# Designing a helical binder for a charged and greasy groove

A site that mixes oily side chains with charged ones sets a binder two tasks at once. It must cover the hydrophobic patches with well-fitting nonpolar groups, and it must give each charged group a partner of opposite sign, because a charge buried without one is costly. The target here is a glutathione binding-like protein from Enterobacterales, and the binder is a 76-residue helical miniprotein. Every structure and binding effect described below is computed, not measured.

Target sequence: MYTLYYWPGYCSLAAHIVLNWAQAKYTLFKADETYRKSADFLALNPSGTVPVLNISTKNQRAHLSQNVAILHFIAQEFPETHLLGDGSILAQAEILRWASYINSDVHKCFTPLLHPERVSGGKSAQILAETSALAMLAKHFTILNNQMKEQNWLVNNQRSIADPYLFVILRWAKMLAVSLDSYPALANFYRSFILDKAVLSALEQEGVSAFE

Starting binder sequence: MTYADLLDQFEEAFEEIEEMMRQGKFAEADILLQLLLFRVEGVKNMTKSPELKRRAARLAEKIERAIEEARREQAR

The two are predicted to dock like this:
Amino acid sequence: MYTLYYWPGYCSLAAHIVLNWAQAKYTLFKADETYRKSADFLALNPSGTVPVLNISTKNQRAHLSQNVAILHFIAQEFPETHLLGDGSILAQAEILRWASYINSDVHKCFTPLLHPERVSGGKSAQILAETSALAMLAKHFTILNNQMKEQNWLVNNQRSIADPYLFVILRWAKMLAVSLDSYPALANFYRSFILDKAVLSALEQEGVSAFE
Amino acid sequence: MTYADLLDQFEEAFEEIEEMMRQGKFAEADILLQLLLFRVEGVKNMTKSPELKRRAARLAEKIERAIEEARREQAR
Repeated sequence: MYTLYYWPGYCSLAAHIVLNWAQAKYTLFKADETYRKSADFLALNPSGTVPVLNISTKNQRAHLSQNVAILHFIAQEFPETHLLGDGSILAQAEILRWASYINSDVHKCFTPLLHPERVSGGKSAQILAETSALAMLAKHFTILNNQMKEQNWLVNNQRSIADPYLFVILRWAKMLAVSLDSYPALANFYRSFILDKAVLSALEQEGVSAFE
Repeated sequence: MTYADLLDQFEEAFEEIEEMMRQGKFAEADILLQLLLFRVEGVKNMTKSPELKRRAARLAEKIERAIEEARREQAR
């Protein structure tokens, strides 16, 4: 039995999708901002962030944090999903390399767009921070779009744990009125991805839209 | 976050830039207005709500007029 601590539309949505692909037995715990600051939640994850995966199986009891670690853990627990490629060391490394790039470089660009109140210096500073973030996102989306050319999945044209994280990133872009028109491979990936039954189920369970 | 939420934020930003113009900071305001206009146009082009599209268009027009005013004042 797994419990996913999430907040609607946060990067935890990637883990939610992978749990659905794995047909895992899980429950959801909606961890709002007040709870994430509480001593109870900080004991589970000292960073106070979602996702957190509670693992309560016959052989293991743990709380695992960090989106990429959780995605990797689920893929290993359900190897029949083939979400780490063909099983070779290099295929797994390439998948982790793209997931890590999304997690560290691309995801972090969204902070001033999602949390402008954290930028000191008033609205003028917030506008400048947003503009800088959008310029960096354009570079990242160009890299991702070029990688997606002539294929349906981000890595080696095989569905992997990197794809739901990419989806969450692209969903944030659409939510923030950042167009994907300049990135046709990313736009095509997005349109196909939201047709997946496991993806639609996760969006419905979280009560968030596909923005398409 | 919704497109209505984004427009709320952009309207607040516009009000602050208008105050900058009243303080005579026309060159700085011109730059910020152009950056804000780009964001407002993003919402105008992506929203499927006719109401939000009209709201974004009205804000874009106000921003464009403010850019023109800021440039006139810089030319004095």

The site has two parts. On one target helix, K123 and E130 supply opposite charges, while I127, L128 and L134 supply greasy surface. Nearby, target residues K174, M175 and L176 end a second helix, which runs into a loop containing A177, V178 and S179. Binder helices 1 and 2 face this surface. The starting design is the first reference, and each mutant is compared with the reference of the moment.

## L35G

Leucine 35 sits on binder helix 2 and packs against target residues I127 and T131. The substitution removes its whole side chain.

This mutant is predicted to bind more tightly, so L35G is carried forward in the new reference. Glycine 35 only grazes T131, but binder I17 now packs on I127 and F38 on L134. Some contacts around K123 are lost, including the salt bridge from E12. A likely reason is that the smaller residue leaves room for its neighbors to settle against the greasy surface.

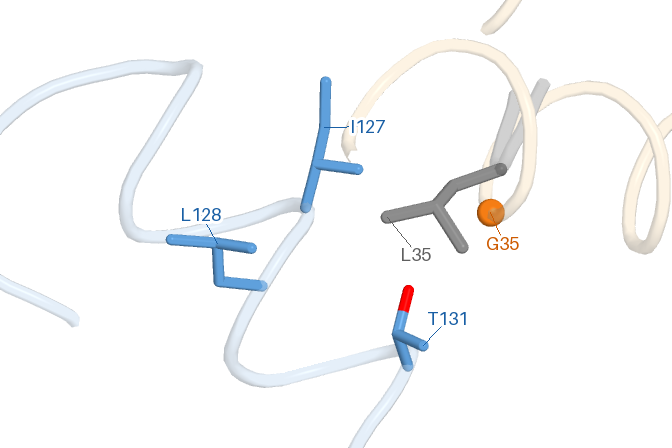
Close-up of L35G, with the old side chain in gray, the new one in orange and target residues I127, L128 and T131 in blue. Here and below, any dashes link polar atoms that lie close in one sampled model; a bond that most other predictions lack is treated as absent in the text.

## F10Y

Phenylalanine 10, on helix 1, has no steady contact with the target. Tyrosine keeps the aromatic ring and adds a hydroxyl.

The mutant is predicted to bind far more weakly, and the reference stands. Yet Y10 forms a hydrogen bond to target E130, and the E12 salt bridge with K123 returns, while A13 loses its packing on K123. These contacts do not explain so large a drop. A new hydrogen bond is no guarantee of a better predicted binder.

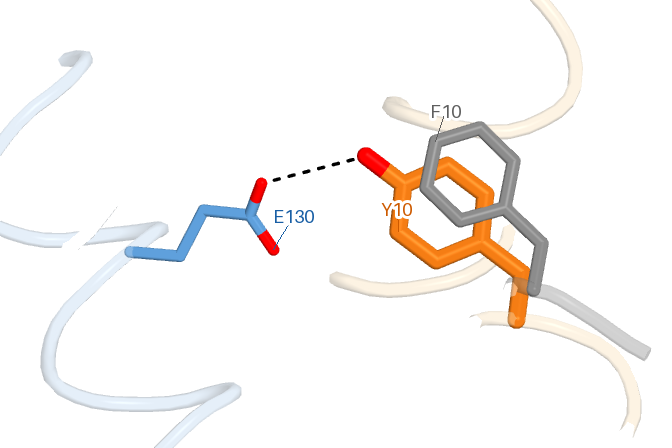
Close-up of F10Y with target residue E130.

## E51A

Glutamate 51 lies on helix 3 and makes no steady target contact. Alanine removes its charge and most of its side chain.

Predicted binding is essentially unchanged, and the reference is kept. Alanine 51 also leaves the target alone, which fits a position outside the interface.

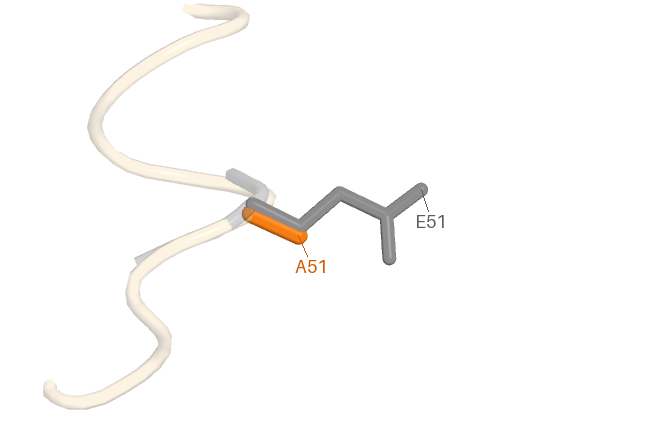
Close-up of E51A, where no target residue is close enough to be drawn.

## A13Q + L32M + R39L

Three contact residues change together. Alanine 13 packs on target K123, and leucine 32 covers S124, I127 and L128. Arginine 39 does several jobs: a salt bridge with E130, packing on L134 and a hydrogen bond to the backbone of L176.

This mutant is predicted to bind far more weakly, so none of the three is kept. The model finds no reliable placement for it, leaving no new contacts to read. Losing the positive charge opposite E130 probably hurts, but the shares of the three substitutions cannot be separated here.

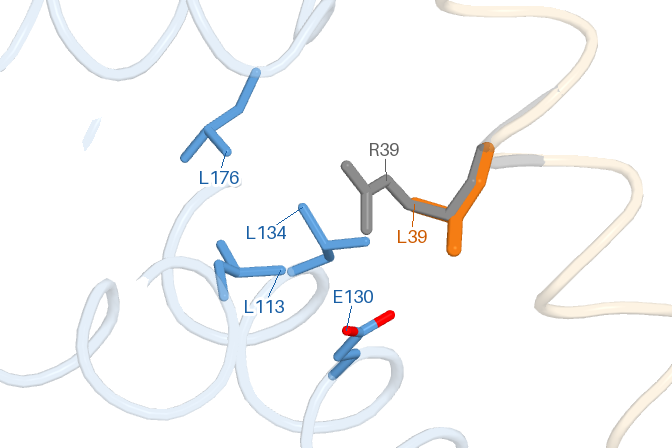
Close-up of R39L, with the mutant laid onto the earlier design's pose and target residues L113, E130, L134 and L176 shown.

## R39K

Here arginine 39 changes alone, to lysine. The positive charge stays, so this asks whether charge is enough to replace arginine's links to E130, L134 and the L176 backbone.

The mutant is predicted to bind far more weakly, and arginine remains in the reference. Again the binding pose is too uncertain to interpret. Charge alone seems insufficient, perhaps because lysine's single amine cannot match the broader hydrogen-bonding group of arginine.

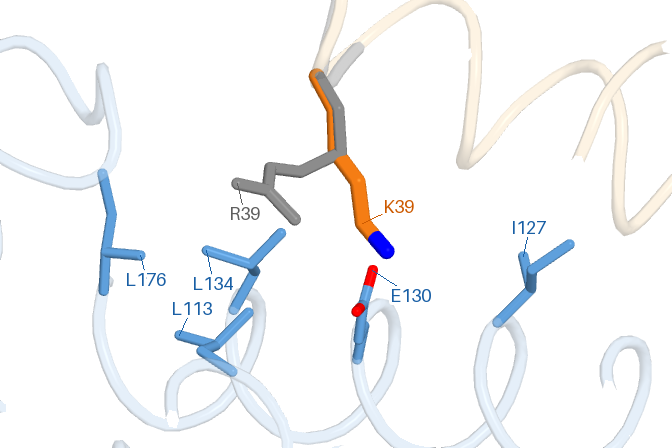
Close-up of R39K, with the mutant laid onto the earlier design's pose and target residues L113, I127, E130, L134 and L176 shown.

## I17K

Isoleucine 17, on helix 1, packs on target I127. Lysine puts a positive charge in its place.

The mutant is predicted to bind far more weakly, and the reference is unchanged. No dependable pose emerges. The likely problem is a charged group set against a greasy partner, with target K123 close by to add repulsion.

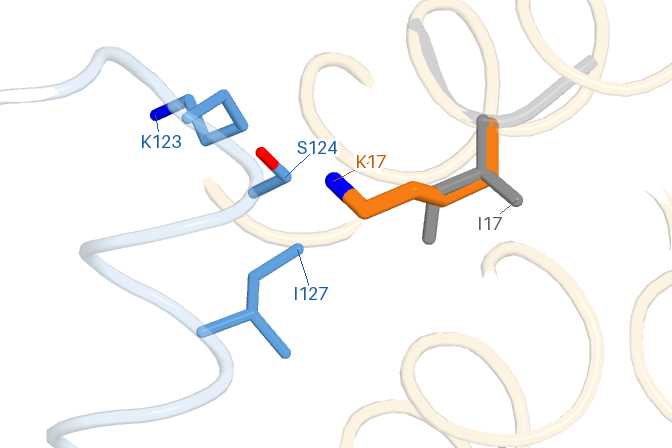
Close-up of I17K, with the mutant laid onto the earlier design's pose and target residues K123, S124 and I127 shown.

## E16Q

Glutamate 16, on helix 1, packs on target K123. Glutamine has nearly the same size and shape but no charge.

It is predicted to bind more weakly, and E16 stays. Glutamine still packs on K123, so the contact survives while the attraction between opposite charges does not. That loss is the probable reason.

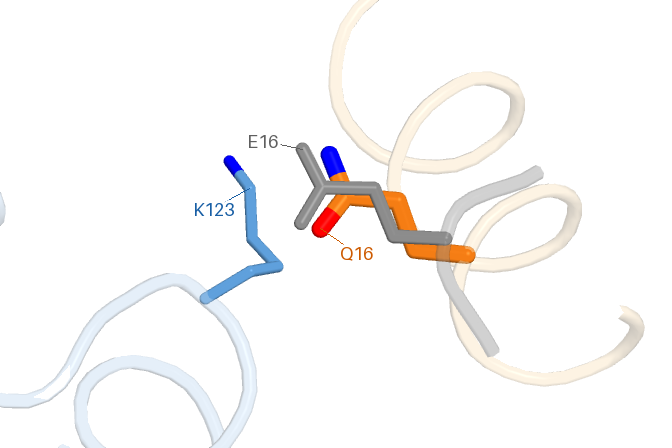
Close-up of E16Q with target residue K123.

## R39I

Arginine 39 still holds its salt bridge with E130, its packing on L134 and its hydrogen bond to the L176 backbone. Isoleucine can offer only nonpolar packing.

Far weaker binding is predicted for this mutant, and the reference keeps its arginine. The modelled placement is not trustworthy enough to list contacts. An uncharged side chain would leave E130 without its partner, which probably accounts for much of the loss.

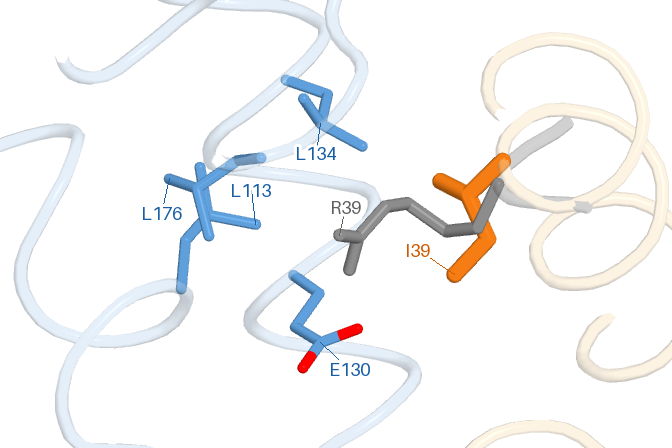
Close-up of R39I, with the mutant laid onto the earlier design's pose and target residues L113, E130, L134 and L176 shown.

## V43T

Valine 43, toward the end of helix 2, packs on target A177. Threonine is similar in size but swaps a methyl for a hydroxyl.

The mutant is predicted to bind more weakly, so valine stays. Threonine makes only marginal contact with A177, although E12 gains packing on K123 elsewhere. The more polar side chain probably suits this small nonpolar partner less well.

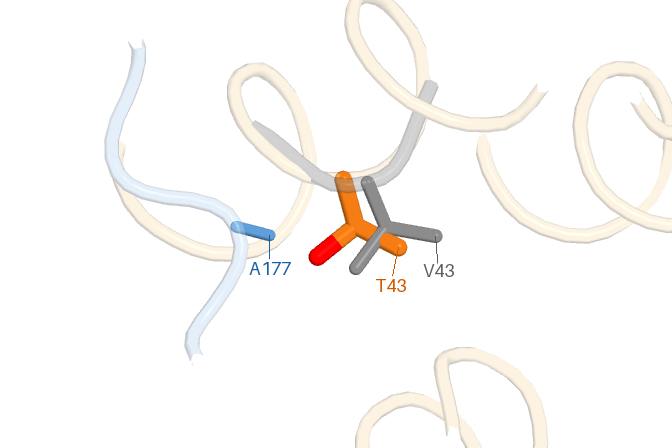
Close-up of V43T with target residue A177.

## E16K

Glutamate 16 packs on target K123, and this substitution reverses its charge.

The mutant is predicted to bind far more weakly, a larger loss than glutamine causes at the same position. The reference is retained. There is no settled pose, but two positive charges facing each other should repel, which is the simplest inference.

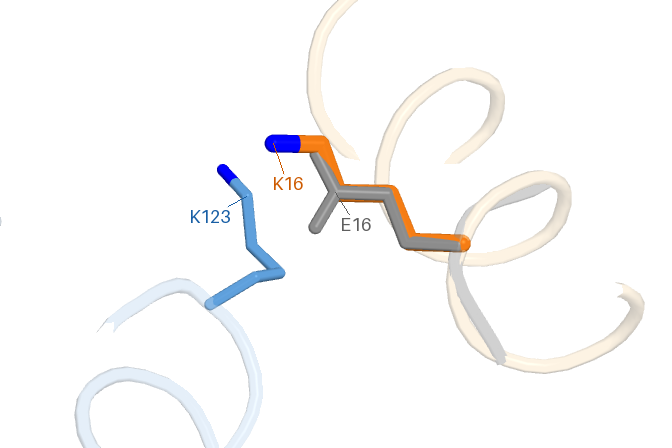
Close-up of E16K, with the mutant laid onto the earlier design's pose and target residue K123 shown.

## M46I

Methionine 46, near the end of helix 2, packs on target residues K174, A177, V178 and S179. Isoleucine is also nonpolar, but shorter and branched.

Weaker binding is predicted, and methionine is kept. Isoleucine still reaches K174 and A177 but loses V178 and S179, probably because it lacks methionine's length.

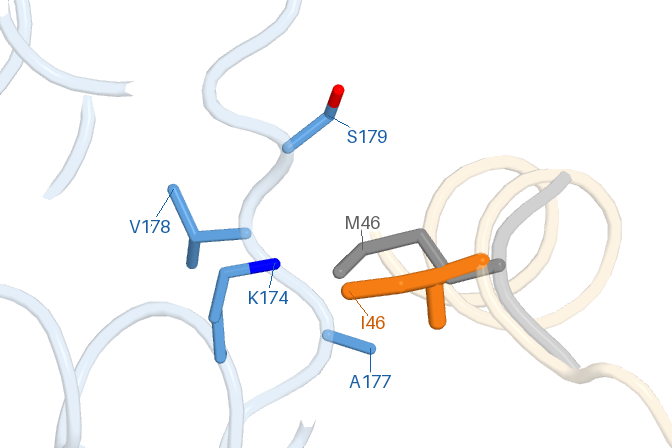
Close-up of M46I with target residues K174, A177, V178 and S179.

## Q9N + A29S + L32V

Glutamine 9, on helix 1, and alanine 29, on helix 2, have no steady target contacts. Leucine 32 packs on S124, I127 and L128. All three become smaller or slightly more polar residues.

This mutant is predicted to bind more tightly, and all three substitutions join L35G in the new reference. Asparagine 9 forms a hydrogen bond to target K123, and valine 32 keeps all three of leucine's partners. Serine 29 still touches nothing steadily. Elsewhere, E12 regains its salt bridge with K123, E16 gains a hydrogen bond to the K123 backbone, and L36 packs on I127, while I17 loses that contact. Better engagement of K123 is a plausible cause, but the gain belongs to the set.

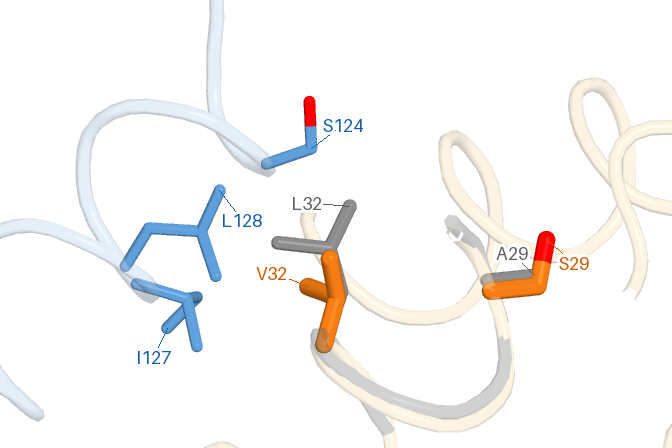
Close-up of L32V and A29S with target residues S124, I127 and L128.

## E16F + I31L + R39H

Glutamate 16 now both packs on K123 and hydrogen-bonds to its backbone. Isoleucine 31 only brushes L128. Arginine 39 pairs with E130 and hydrogen-bonds to the L176 backbone.

The mutant is predicted to bind far more weakly, and the reference is unchanged. No credible pose is available. Removing the negative charge near K123 and weakening the positive one near E130 probably both matter, though the combination does not divide the blame.

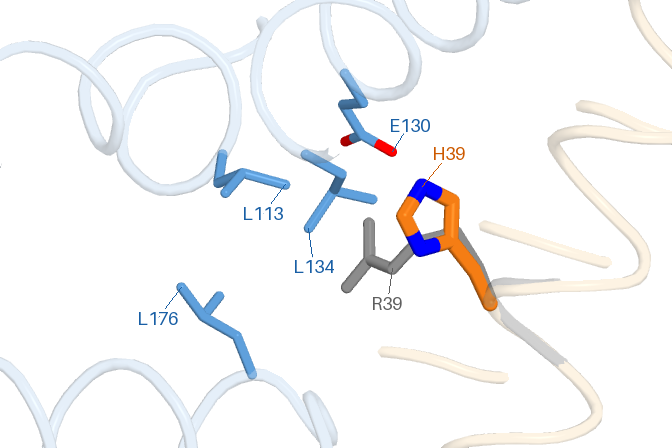
Close-up of R39H, with the mutant laid onto the earlier design's pose and target residues L113, E130, L134 and L176 shown.

## D30E + K44R + E51A

None of these three binder residues touches the target steadily. The first two substitutions preserve charge, and the third removes it.

Predicted binding stays about level, so the reference is not replaced. The new residues make no steady contacts either, consistent with positions away from the interface.

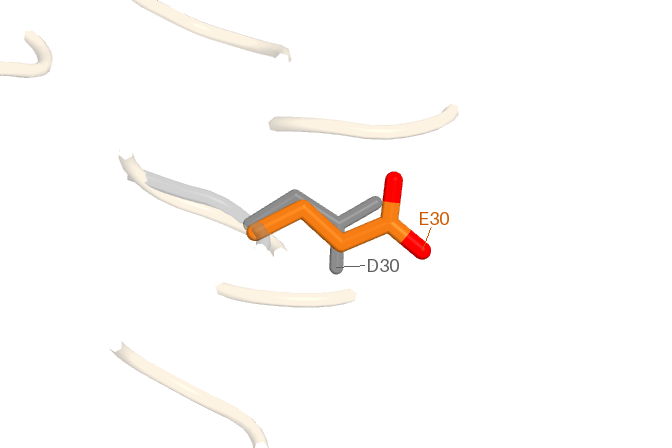
Close-up of D30E, where no target residue is close enough to be drawn.

## A13D + I31V + F38Y

Alanine 13 packs on target K123, isoleucine 31 grazes L128, and phenylalanine 38 packs on L134.

Together these changes are predicted to bind more weakly, and none is kept. Aspartate 13 gains a salt bridge with K123 and packs on I127, and E28 gains a hydrogen bond to S124. In exchange, E12 loses its own salt bridge with K123, E16 its backbone hydrogen bond, and L36 its packing on I127. Valine 31 and tyrosine 38 keep their predecessors' contacts. The new acid may simply compete for a lysine already well served.

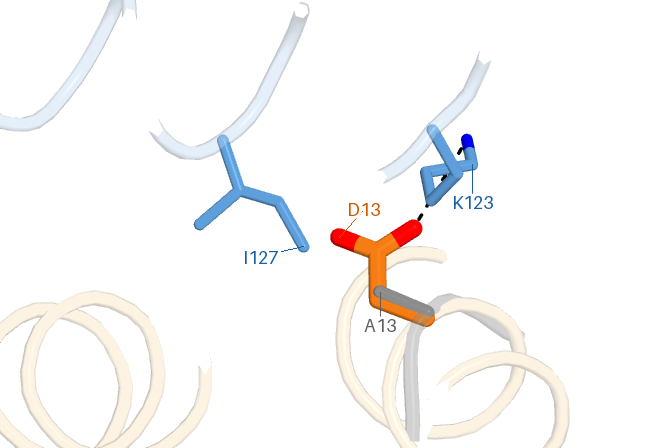
Close-up of A13D with target residues K123 and I127.

## M1Y + V32I + G42V

Methionine 1 lightly touches target M175 and L176, valine 32 packs on S124, I127 and L128, and glycine 42 skims A177. Each substitution adds bulk.

The mutant is predicted to bind far more weakly, and the reference holds. The binder sits in a different pose. Tyrosine 1 packs on target residues Y10, L114, H115, W172 and M175, with a side-chain hydrogen bond to H115 and backbone hydrogen bonding with P8 and G9. Isoleucine 32 now packs only on K123, while valine 42 packs on A177. The added bulk may disfavor the original fit, but no single substitution can be held responsible.

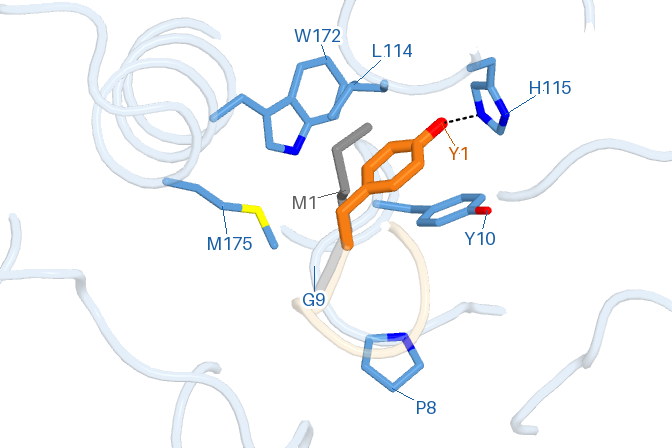
Close-up of M1Y, with the old binder laid onto the new pose and target residues P8, G9, Y10, L114, H115, W172 and M175 shown.

## E16Q + V32M + K48R

Glutamate 16 packs on K123 and hydrogen-bonds to its backbone, valine 32 covers S124, I127 and L128, and lysine 48, in a loop, lightly touches E212.

Far weaker binding is predicted, and the reference remains. The model gives no firm placement. Loss of charge at position 16 is a likely contributor, since E16Q alone was also unfavorable in the earlier reference, but the effects of V32M and K48R are not isolated.

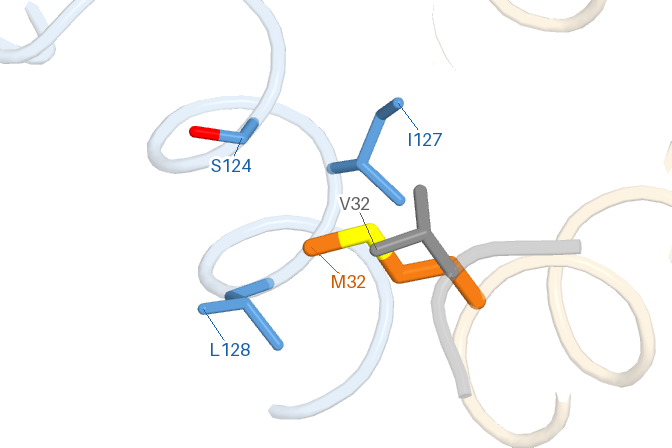
Close-up of V32M with target residues S124, I127 and L128.

## The best design

The overall best is the reference carrying L35G + Q9N + A29S + L32V. It is predicted to bind far more tightly than the starting design, with a confidently modelled interface.

Best binder sequence: MTYADLLDNFEEAFEEIEEMMRQGKFAESDIVLQGLLFRVEGVKNMTKSPELKRRAARLAEKIERAIEEARREQAR

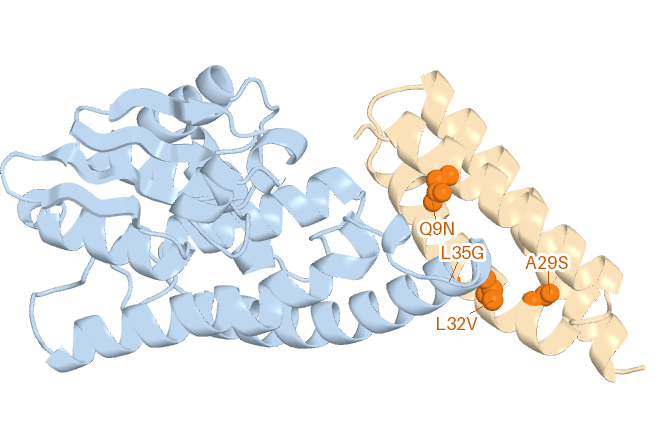
The whole final complex, with the target in pale blue, the binder in pale orange and the side chains that differ from the start as orange spheres.

## What this target wants from a binder

The predictions favor matching charges at both ends of the target helix. Near K123, keep an acid at binder position 16: neutral glutamine weakens predicted binding, and lysine does so severely. Binder E12 and N9 also engage K123 in the best design, though neither was tested alone. Opposite E130, keep arginine at position 39. Lysine and isoleucine each fail badly on their own, and leucine and histidine appear only in losing combinations.

Between these charges, the site favors nonpolar side chains that fit. Avoid a charge at position 17, keep valine at 43 against A177, and keep the long methionine at 46 along the 177–179 loop. At position 35, glycine is preferred to leucine, so filling more space is not always better. Valine at 32 belongs to a favorable set, while methionine and isoleucine there occur only in unfavorable ones, so that preference remains tentative.

Finally, leave F10 alone even though its role is unexplained, and look to positions such as 51, where change costs little, for freedom to adjust other properties.